Nanobody replacements against a PD-(D/E)XK endonuclease-like protein

An arginine on a target helix stood out at this site, held by the nanobody's framework through packing, backbone hydrogen bonds and a salt bridge. The target was a PD-(D/E)XK endonuclease-like domain-containing protein from an Acidobacteriota bacterium, possibly just one domain of it. Every structure and binding outcome here was a prediction from a modelled interface, not a measurement.

Target: MTAVNGVGGKEAAMAEKRDEVFIWITWLSKVMAGEHACEWASWFKAHHENYAKVPSDFDIAKWKIEHTRRLRELRLQRQKLGERVFVEGENQIRCASPQGMIVAGKPDLISVRNGAPKIYDVKTGQPRSSNEVQVMLYMHLLPQAIPAYRGMRPTGCVVYNDSRVEIPAEAVDESFAENFEYFLDVIGSEAAAIKVPSRNECKFCDIAKSECPERIEG

Starting nanobody: QVQLVESGGGSVQAGGSLRLSCAASGYTLSNALNAWFRQAPGKGDERVAVIRDVFGLTNYADSVKGRFTISQDNAKNTVYLQMNSLKPEDTALYYCASFSRGFAPGTYGNWGQGTQVTVSS

A model of the two together, with the target as the first chain:
């Protein structure tokens, strides 16, 4: 075991505080849906970069191939219906708050029919309520982030293998917006958010034990 | 002084049901993130279910989804865990916990002492 704590000091990766608080929409959706009780993990990543990470055994290449295949099928399906379709990089959301906080995301597919935008998100895993919250966040932020959608009220759809969840524009109401602002404040605050270690959440958290001593593995 | 007290644990045969209660004193659950955790022998804590009642949000561990239901009675300042279709794998010490932004720095919220649930085949 390397004695990093008493000698030399620079053999382990060190988290760096970000110049601007940065929040991926997918982090916010999981906290807002209650899927991540450990708000600290999202808070830490929003305020820090280059932190020590747990090596992943997740086969990203396999999941990317499947996700890409299904996204292509969806694109062709919408195009055959005469809808104008925008995918991935064309849909980047990046919103800056007056305090300099950045909220970012990338909707899988947006289709436009008769001037009405609809946001589709393709999921290859198990249905989760955070998937719907993610699309609702896209619906909320798209008109603010991309000039082509200004003043519009998008609808949404979560696309699973054998089912879909339709999300009407009315789902993004005043209560949802208040909820969004609350959790944005939790994750973006200078004060650290609440840390809630558990084996089922920590199993999927990429923050290494050197950064989070309370981390539970097992 | 904050106190969370669990009750409703016990022994039951597989397929049975139990309802756990967690009553809070000195602390208001209504706006907090409230949760049930369990610890089986030789394993770390598992987050079983969470509720943020003010936003109408619940979430469950995959292992209990469809069988367990978390709920909250703000008038009684109590959070519940209804456990149906119990399996031997559900045998554990069950804890409740409550988290609020109003806690002092360095705390991870308020925790109960736990109530034992034992499910026999």
């Amino acid at each position: 075991m390397t004695a990093v704590n008493g000698v030399g000091g620079k053999e382990a990766a060190m988290a760096e505080k970000r110049d601007e608080v940065f929040i991926w929409i997918t982090w916010l959706s999981k906290v807002m849906a209650g899927e991540h009780a450990c708000e600290w993990a999202s808070w830490f990543k929003a305020h820090h970069e280059n932190y020590a990470k747990v090596p992943s055994d997740f086969d990203i290449a396999k999941w990317k191939i499947e996700h890409t295949r299904r996204l292509r099928e969806l694109r062709l399906q919408r195009q055959k219906l005469g809808e104008r379709v925008f995918v991935e990089g064309e849909n980047q959301i990046r919103c800056a708050s007056p305090q300099g906080m950045i909220v970012a995301g990338k909707p899988d597919l947006i289709s436009v029919r008769n001037g009405a935008p609809k946001i589709y998100d393709v999921k290859t895993g198990q249905p989760r309520s955070s998937n719907e919250v993610q699309v609702m966040l896209y619906m909320h932020l798209l008109p603010q982030a991309i000039p082509a959608y200004r003043g519009m009220r998008p609808t949404g759809c979560v696309v699973y293998n054998d089912s879909r969840v339709e999300i009407p524009a009315e789902a993004v109401d005043e209560s949802f917006a208040e909820n969004f602002e609350y959790f944005l404040d939790v994750i973006g605050s200078e004060a650290a958010a609440i840390k809630v270690p558990s084996r089922n959440e920590c199993k999927f958290c990429d923050i290494a034990k050197s950064e989070c001593p309370e981390r539970i593995e097992g | 002084q904050v106190q969370l007290v669990e009750s409703g644990g016990g022994s039951v045969q597989a397929g049975g049901s139990l309802r756990l209660s967690c009553a809070a004193s000195g602390y208001t659950l209504s706006n907090a993130l409230n949760a049930w955790f369990r610890q089986a022998p030789g394993k770390g804590d598992e987050r079983v279910a969470v509720i943020r009642d003010v936003f109408g949000l619940t979430n469950y561990a995959d292992s209990v989804k469809g069988r367990f239901t978390i709920s909250q009675d703000n008038a009684k300042n109590t959070v519940y865990l209804q456990m149906n279709s119990l399996k031997p794998e559900d045998t554990a010490l069950y804890y409740c916990a409550s988290f609020s932004r109003g806690f002092a720095p360095g705390t991870y919220g308020n925790w109960g002492q736990g109530t034992q649930v034992t499910v026999s085949s």

Numbering ran sequentially along each chain, not by an antibody scheme. The arginine, target R199, met binder K43 through E46, while binder R47 paired with target E201. In CDR2, R52 paired with target E39, and F55 lay against target N179, Y182 and F183. In CDR3, F99 covered target I194 and V196, and R101 paired with target D185. Each variant was made from, and compared with, the incumbent: the best design so far.

Variant 1. Modelling placed V50Q with F55L far below the incumbent. In CDR2, V50 had rested on target G34, and F55 on the helix bearing target Y182 and F183. No reliable pose emerged, so the added polarity at 50 and the lost ring at 55 both remained possible causes.

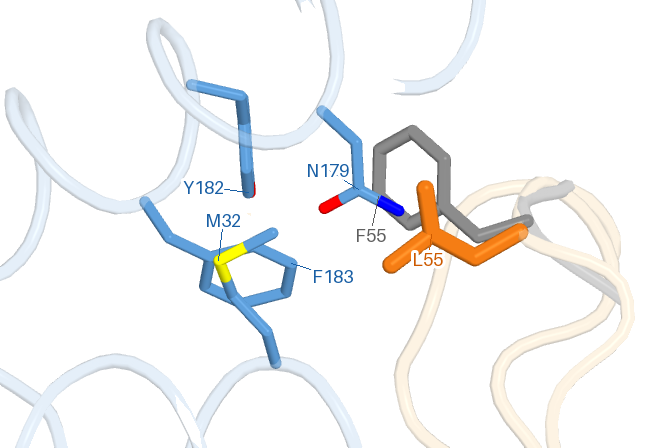
F55L laid onto the earlier pose near target N179, Y182 and F183, with the old side chain gray, the new one orange and target residues blue. Here and below, any dashes link polar atoms that lie close in one sampled model; the text goes by what most predictions agree on, which may be fewer bonds.

Variant 2. Y108S was annotated as probably neutral for predicted binding. Neither tyrosine nor serine at this CDR3 position kept a lasting contact with the target, which plausibly made the ring dispensable. The starting design stayed.

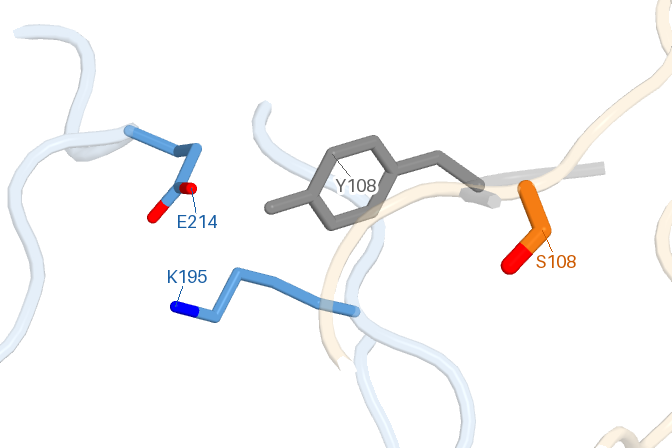
Y108S with target K195 and E214.

Variant 3. Given L33F, F55I, S100A and R101T, the binder was predicted to bind far worse. CDR1 residue L33 had leaned on target A37, and threonine could not reproduce R101's salt bridge to target D185. The model gave no dependable complex, and no single replacement could be blamed.

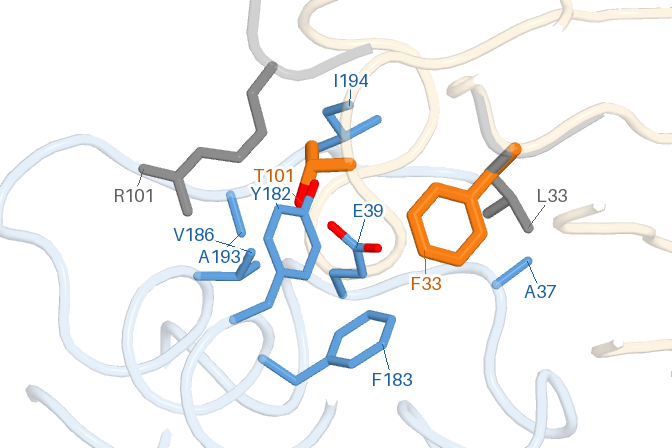
R101T and L33F laid onto the earlier pose, near target A37, E39 and V186.

Variant 4. The F55V, T58S, S100G and Y108R variant was predicted to bind about as well as the incumbent, and was not kept. The smaller V55 lost target N179 but still reached Y182 and F183, suggesting that a ring was not essential. Binder positions 58, 100 and 108 stayed peripheral. Binder R52 gained packing against target Y182, while the framework lost part of its hold on target R199.

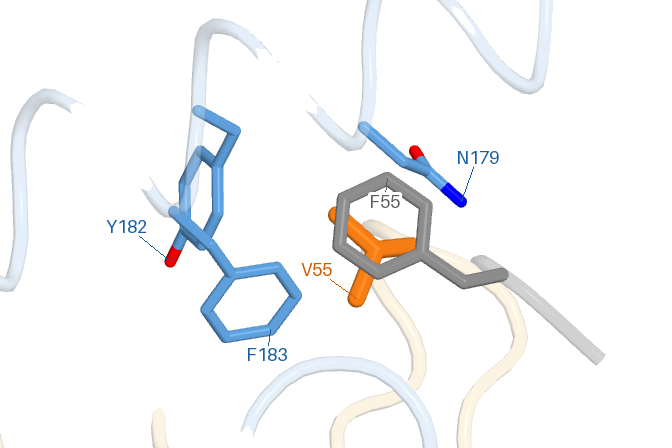
F55V with target N179, Y182 and F183.

Variant 5. With L57I, the binder was expected to bind more avidly, and it became the incumbent. Leucine at this CDR2 position had only grazed target M32 and A33, whereas isoleucine settled against target F183. Branching nearer the backbone probably turned the same hydrophobic bulk toward that ring.

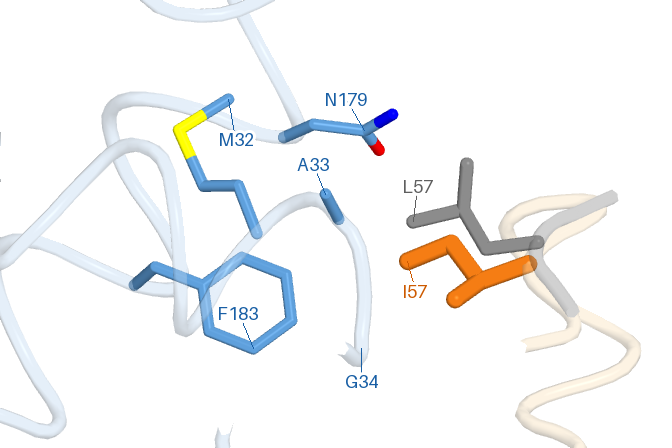
L57I with target M32, A33 and F183.

Variant 6. The complex carrying F55H, N59E, G106I and T107H was computed to be far weaker than the incumbent's. CDR2 residue N59 had hydrogen-bonded to the backbone of target A33 and lain along G34 and E35, while binder G106 and T107 had made no lasting contact. Acid at 59 or polarity at 55 might have hurt, but no trustworthy pose was available to inspect.

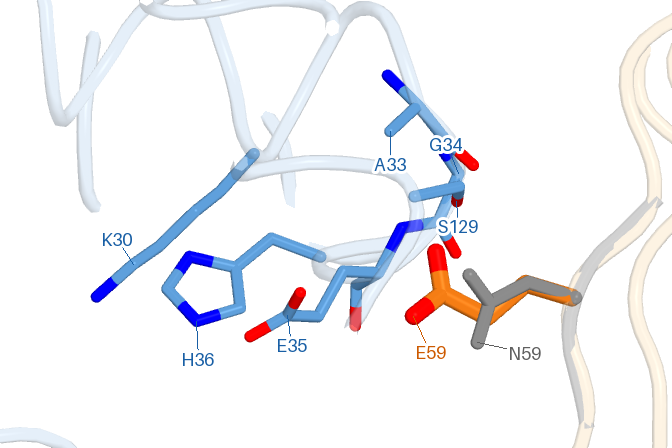
N59E laid onto the earlier pose, near target A33, G34 and E35.

Variant 7. Modelling put I57F with S100V far below the incumbent. F57 lay on target M32 and A33 instead of F183, and V100, like serine, only skimmed target I194. Binder V50 lost target G34, and binder N59 lost its backbone hydrogen bond. The larger ring may have disturbed CDR2, although its effect was not isolated.

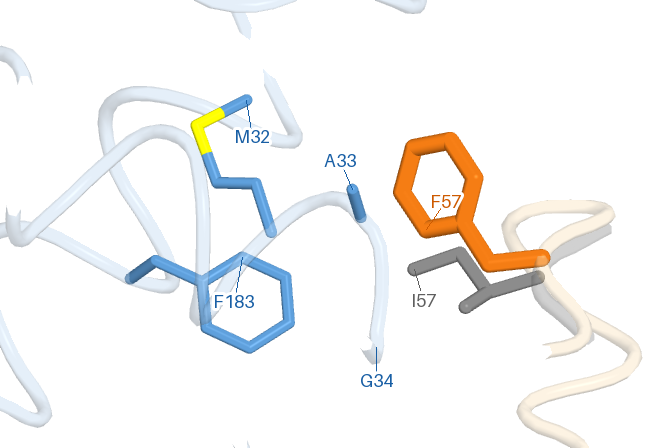
I57F with target M32, A33, G34 and F183.

Variant 8. L33I, F55E, N59D and F99V together were annotated as a far worse predicted binder. They put acids where the binder had faced target aromatics and E35, and shrank the side chain covering target I194 and V196. Any of these might have mattered, since the variant could not be placed reliably.

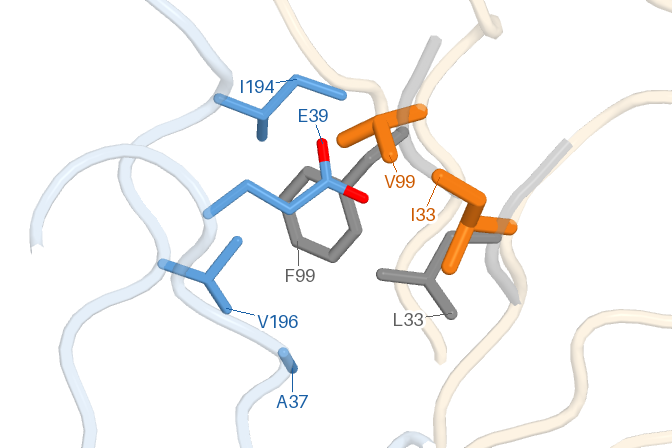
F99V and L33I laid onto the earlier pose, near target A37, I194 and V196.

Variant 9. Given S100L alone, the binder was predicted to bind far worse. Leucine brushed target I194 as lightly as serine had, but the pose shifted and binder R47 lost its hydrogen bond to the backbone of target E35. The cost therefore seemed indirect, as the local contacts did not explain it.

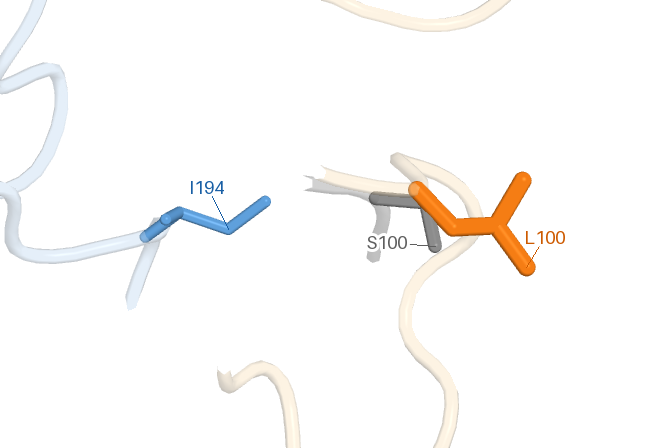
S100L with target I194.

Variant 10. The N59E variant was predicted to bind far less avidly than the incumbent, and found no dependable pose. Glutamate lacks asparagine's hydrogen-bond donor for the target A33 backbone and would bring negative charge beside target E35, both plausible reasons. This replacement alone could have sunk variant 6.

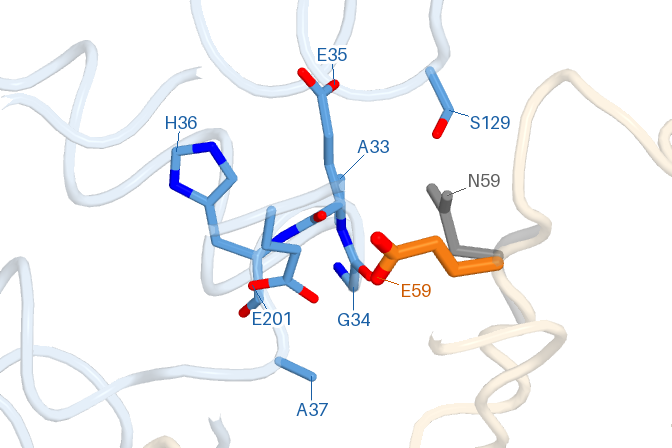
N59E laid onto the earlier pose, near target A33, G34, E35 and E201.

Variant 11. With S100R and Y108S, the binder was expected to bind more avidly, and both were carried forward. R100 still only grazed target I194, and S108 had no stable partner. Binder R101 gained packing and a backbone hydrogen bond with target D185, although binder L33 left target A37 and binder R52 lost a hydrogen bond to target Y182. The earlier neutrality of Y108S hinted at a role for R100, but on a different background.

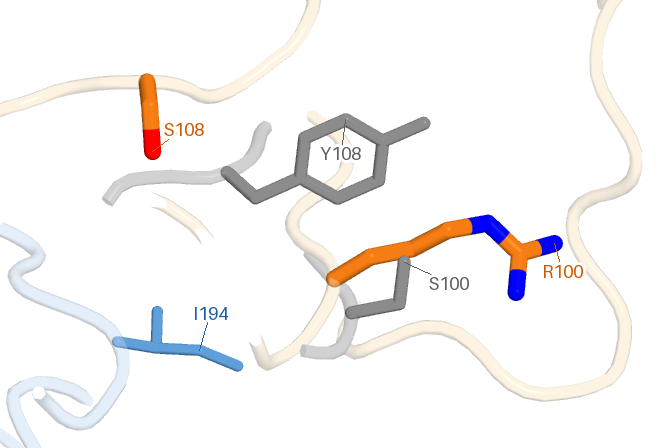
Y108S and S100R with target I194.

Variant 12. The complex carrying I57L and T107N was computed to be far weaker than the incumbent's. The restored leucine traded target F183 for M32, while N107, like threonine, scarcely met target K195. Binder E46 stopped packing against target R199, and binder R101 lost its new backbone hydrogen bond. Fresh contact between binder R47 and target A37 apparently did not compensate.

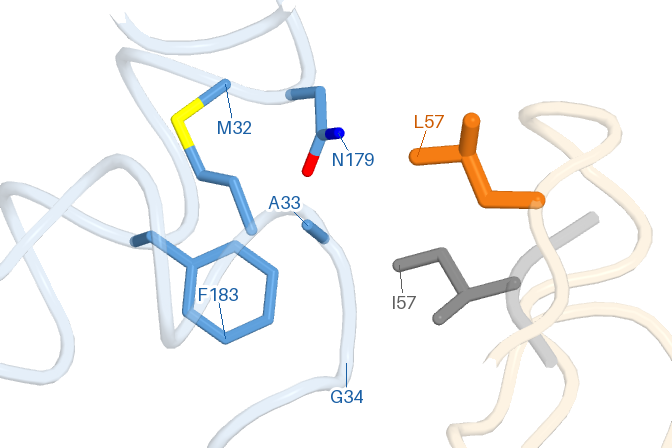
I57L with target M32, A33 and F183.

Variant 13. Modelling placed I57L with S108Y far below the incumbent. L57 again left target F183, this time for M32, A33 and G34. Y108 lay against target K195 and hydrogen-bonded to E214, and binder R52 and R101 gained contacts with target Y182. These additions seemed to matter less than having isoleucine at 57.

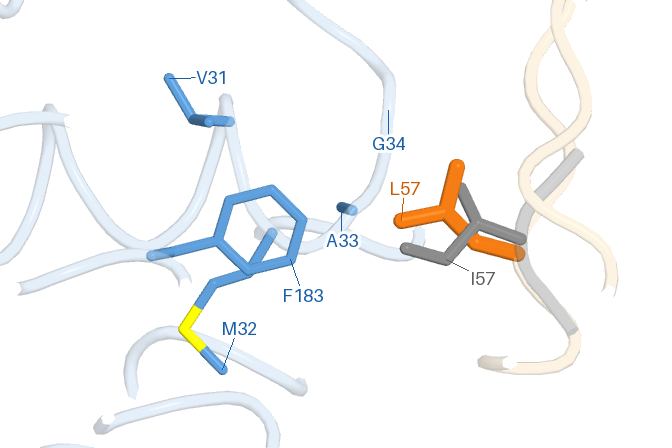
I57L with target V31, M32, A33, G34 and F183.

Variant 14. F99L was annotated as a large predicted loss of binding. Phenylalanine had spanned target I194 and V196, but leucine reached only V196. Hydrophobicity alone appeared insufficient, and this target loop probably needed the breadth of the ring.

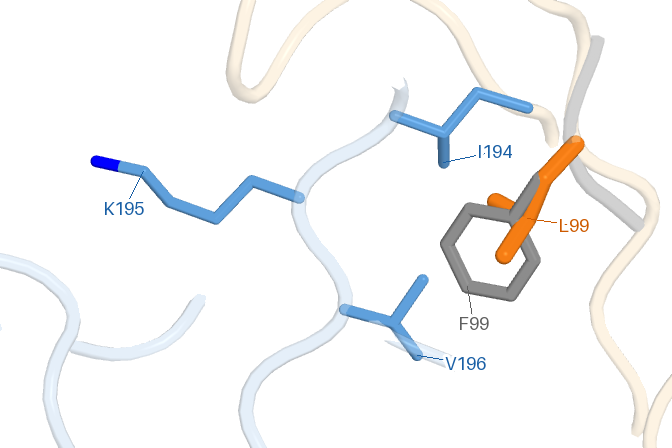
F99L with target I194, K195 and V196.

Variant 15. Given F103Y and G106A, the binder was predicted to bind about as before, and neither was kept. In CDR3, Y103 lost a faint contact with target A192, while A106 brushed target A192, A193 and K195. Such glancing contacts probably contributed little.

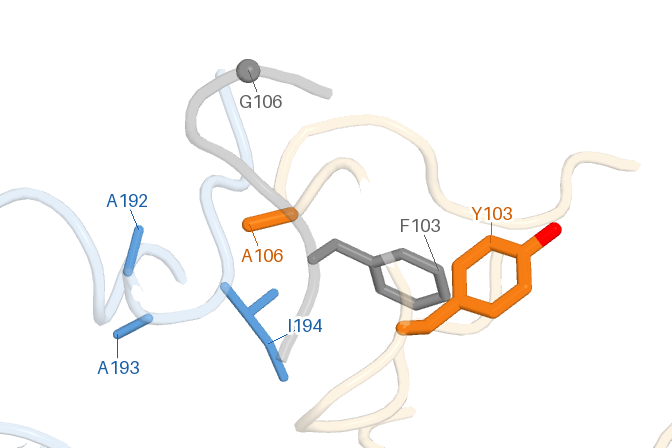
G106A and F103Y near target A192, A193 and I194, with the old binder laid onto the new pose.

Variant 16. The T107N variant was predicted to bind about as well as the incumbent, which stayed. Asparagine gave up a marginal contact with target K195, and binder L33 regained target A37. This neutral result pointed to I57L as the main liability in variant 12.

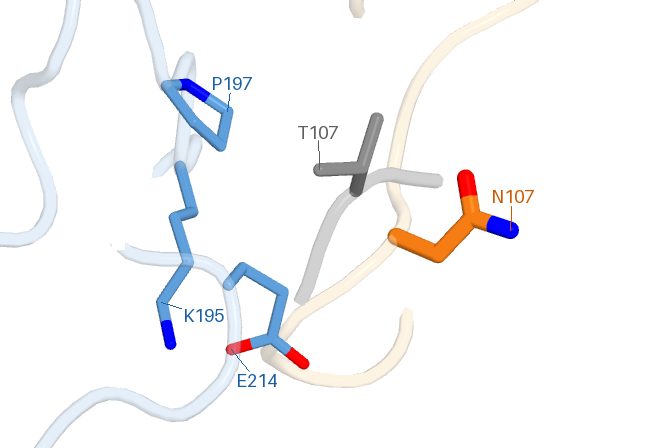
T107N with target K195, P197 and E214.

Variant 17. With S30K, V54N, F103K and P105S, the binder was expected to bind more avidly, and all four were kept. Positions 30 in CDR1 and 54 in CDR2 had no lasting target contact before or after. K103 grazed target A191 instead of A192, and S105 only skimmed A192, where proline had packed. Binder V50 lost target G34, and binder R101 lost its hydrogen bond to the target D185 backbone. The contacts did not explain the gain, and no replacement could be credited alone.

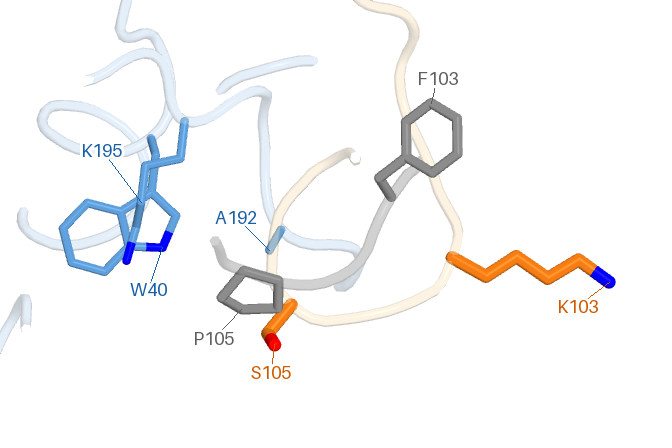
P105S and F103K with target W40, A192 and K195.

Variant 17 was the best design overall, with a confidently modelled interface and far better predicted binding than the start. It carried S30K, V54N, L57I, S100R, F103K, P105S and Y108S.

Final nanobody: QVQLVESGGGSVQAGGSLRLSCAASGYTLKNALNAWFRQAPGKGDERVAVIRDNFGITNYADSVKGRFTISQDNAKNTVYLQMNSLKPEDTALYYCASFRRGKASGTSGNWGQGTQVTVSS

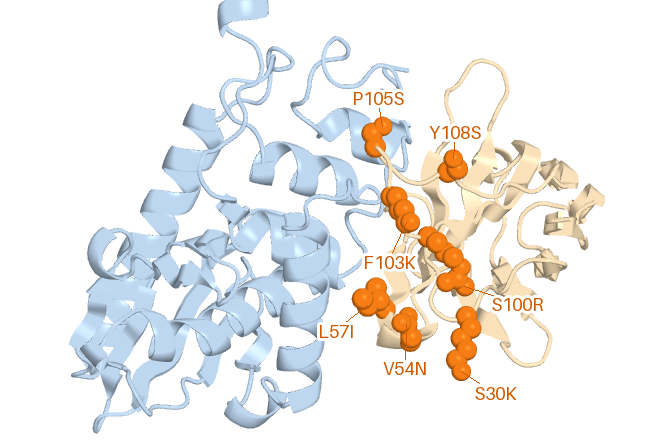
The whole final complex, with the target pale blue, the binder pale orange and side chains that differ from the start as orange spheres.

The predictions most clearly favored three binder side chains: isoleucine at 57 against target F183, a neutral hydrogen-bonding asparagine at 59 beside target A33 to E35, and a broad phenylalanine at 99 across target I194 and V196. Binder position 55 kept its phenylalanine against target Y182 and F183, although valine was tolerated in one combination. Arginine at 100, serine at 108 and the polar residues at 30, 54, 103 and 105 were favored only in groups.

Around these, the modelled interface relied on complementary charges, pairing binder E46, R47, R52, D62 and R101 with target R199, E201, E39, R128 and D185, respectively. Binder G44 and D45 added backbone hydrogen bonds to target R199, and binder F37 covered target V196. None of these residues was tested alone. The predictions disfavored glutamate at 59, leucine at 57, 99 or 100, and, less certainly, an aromatic ring at 57.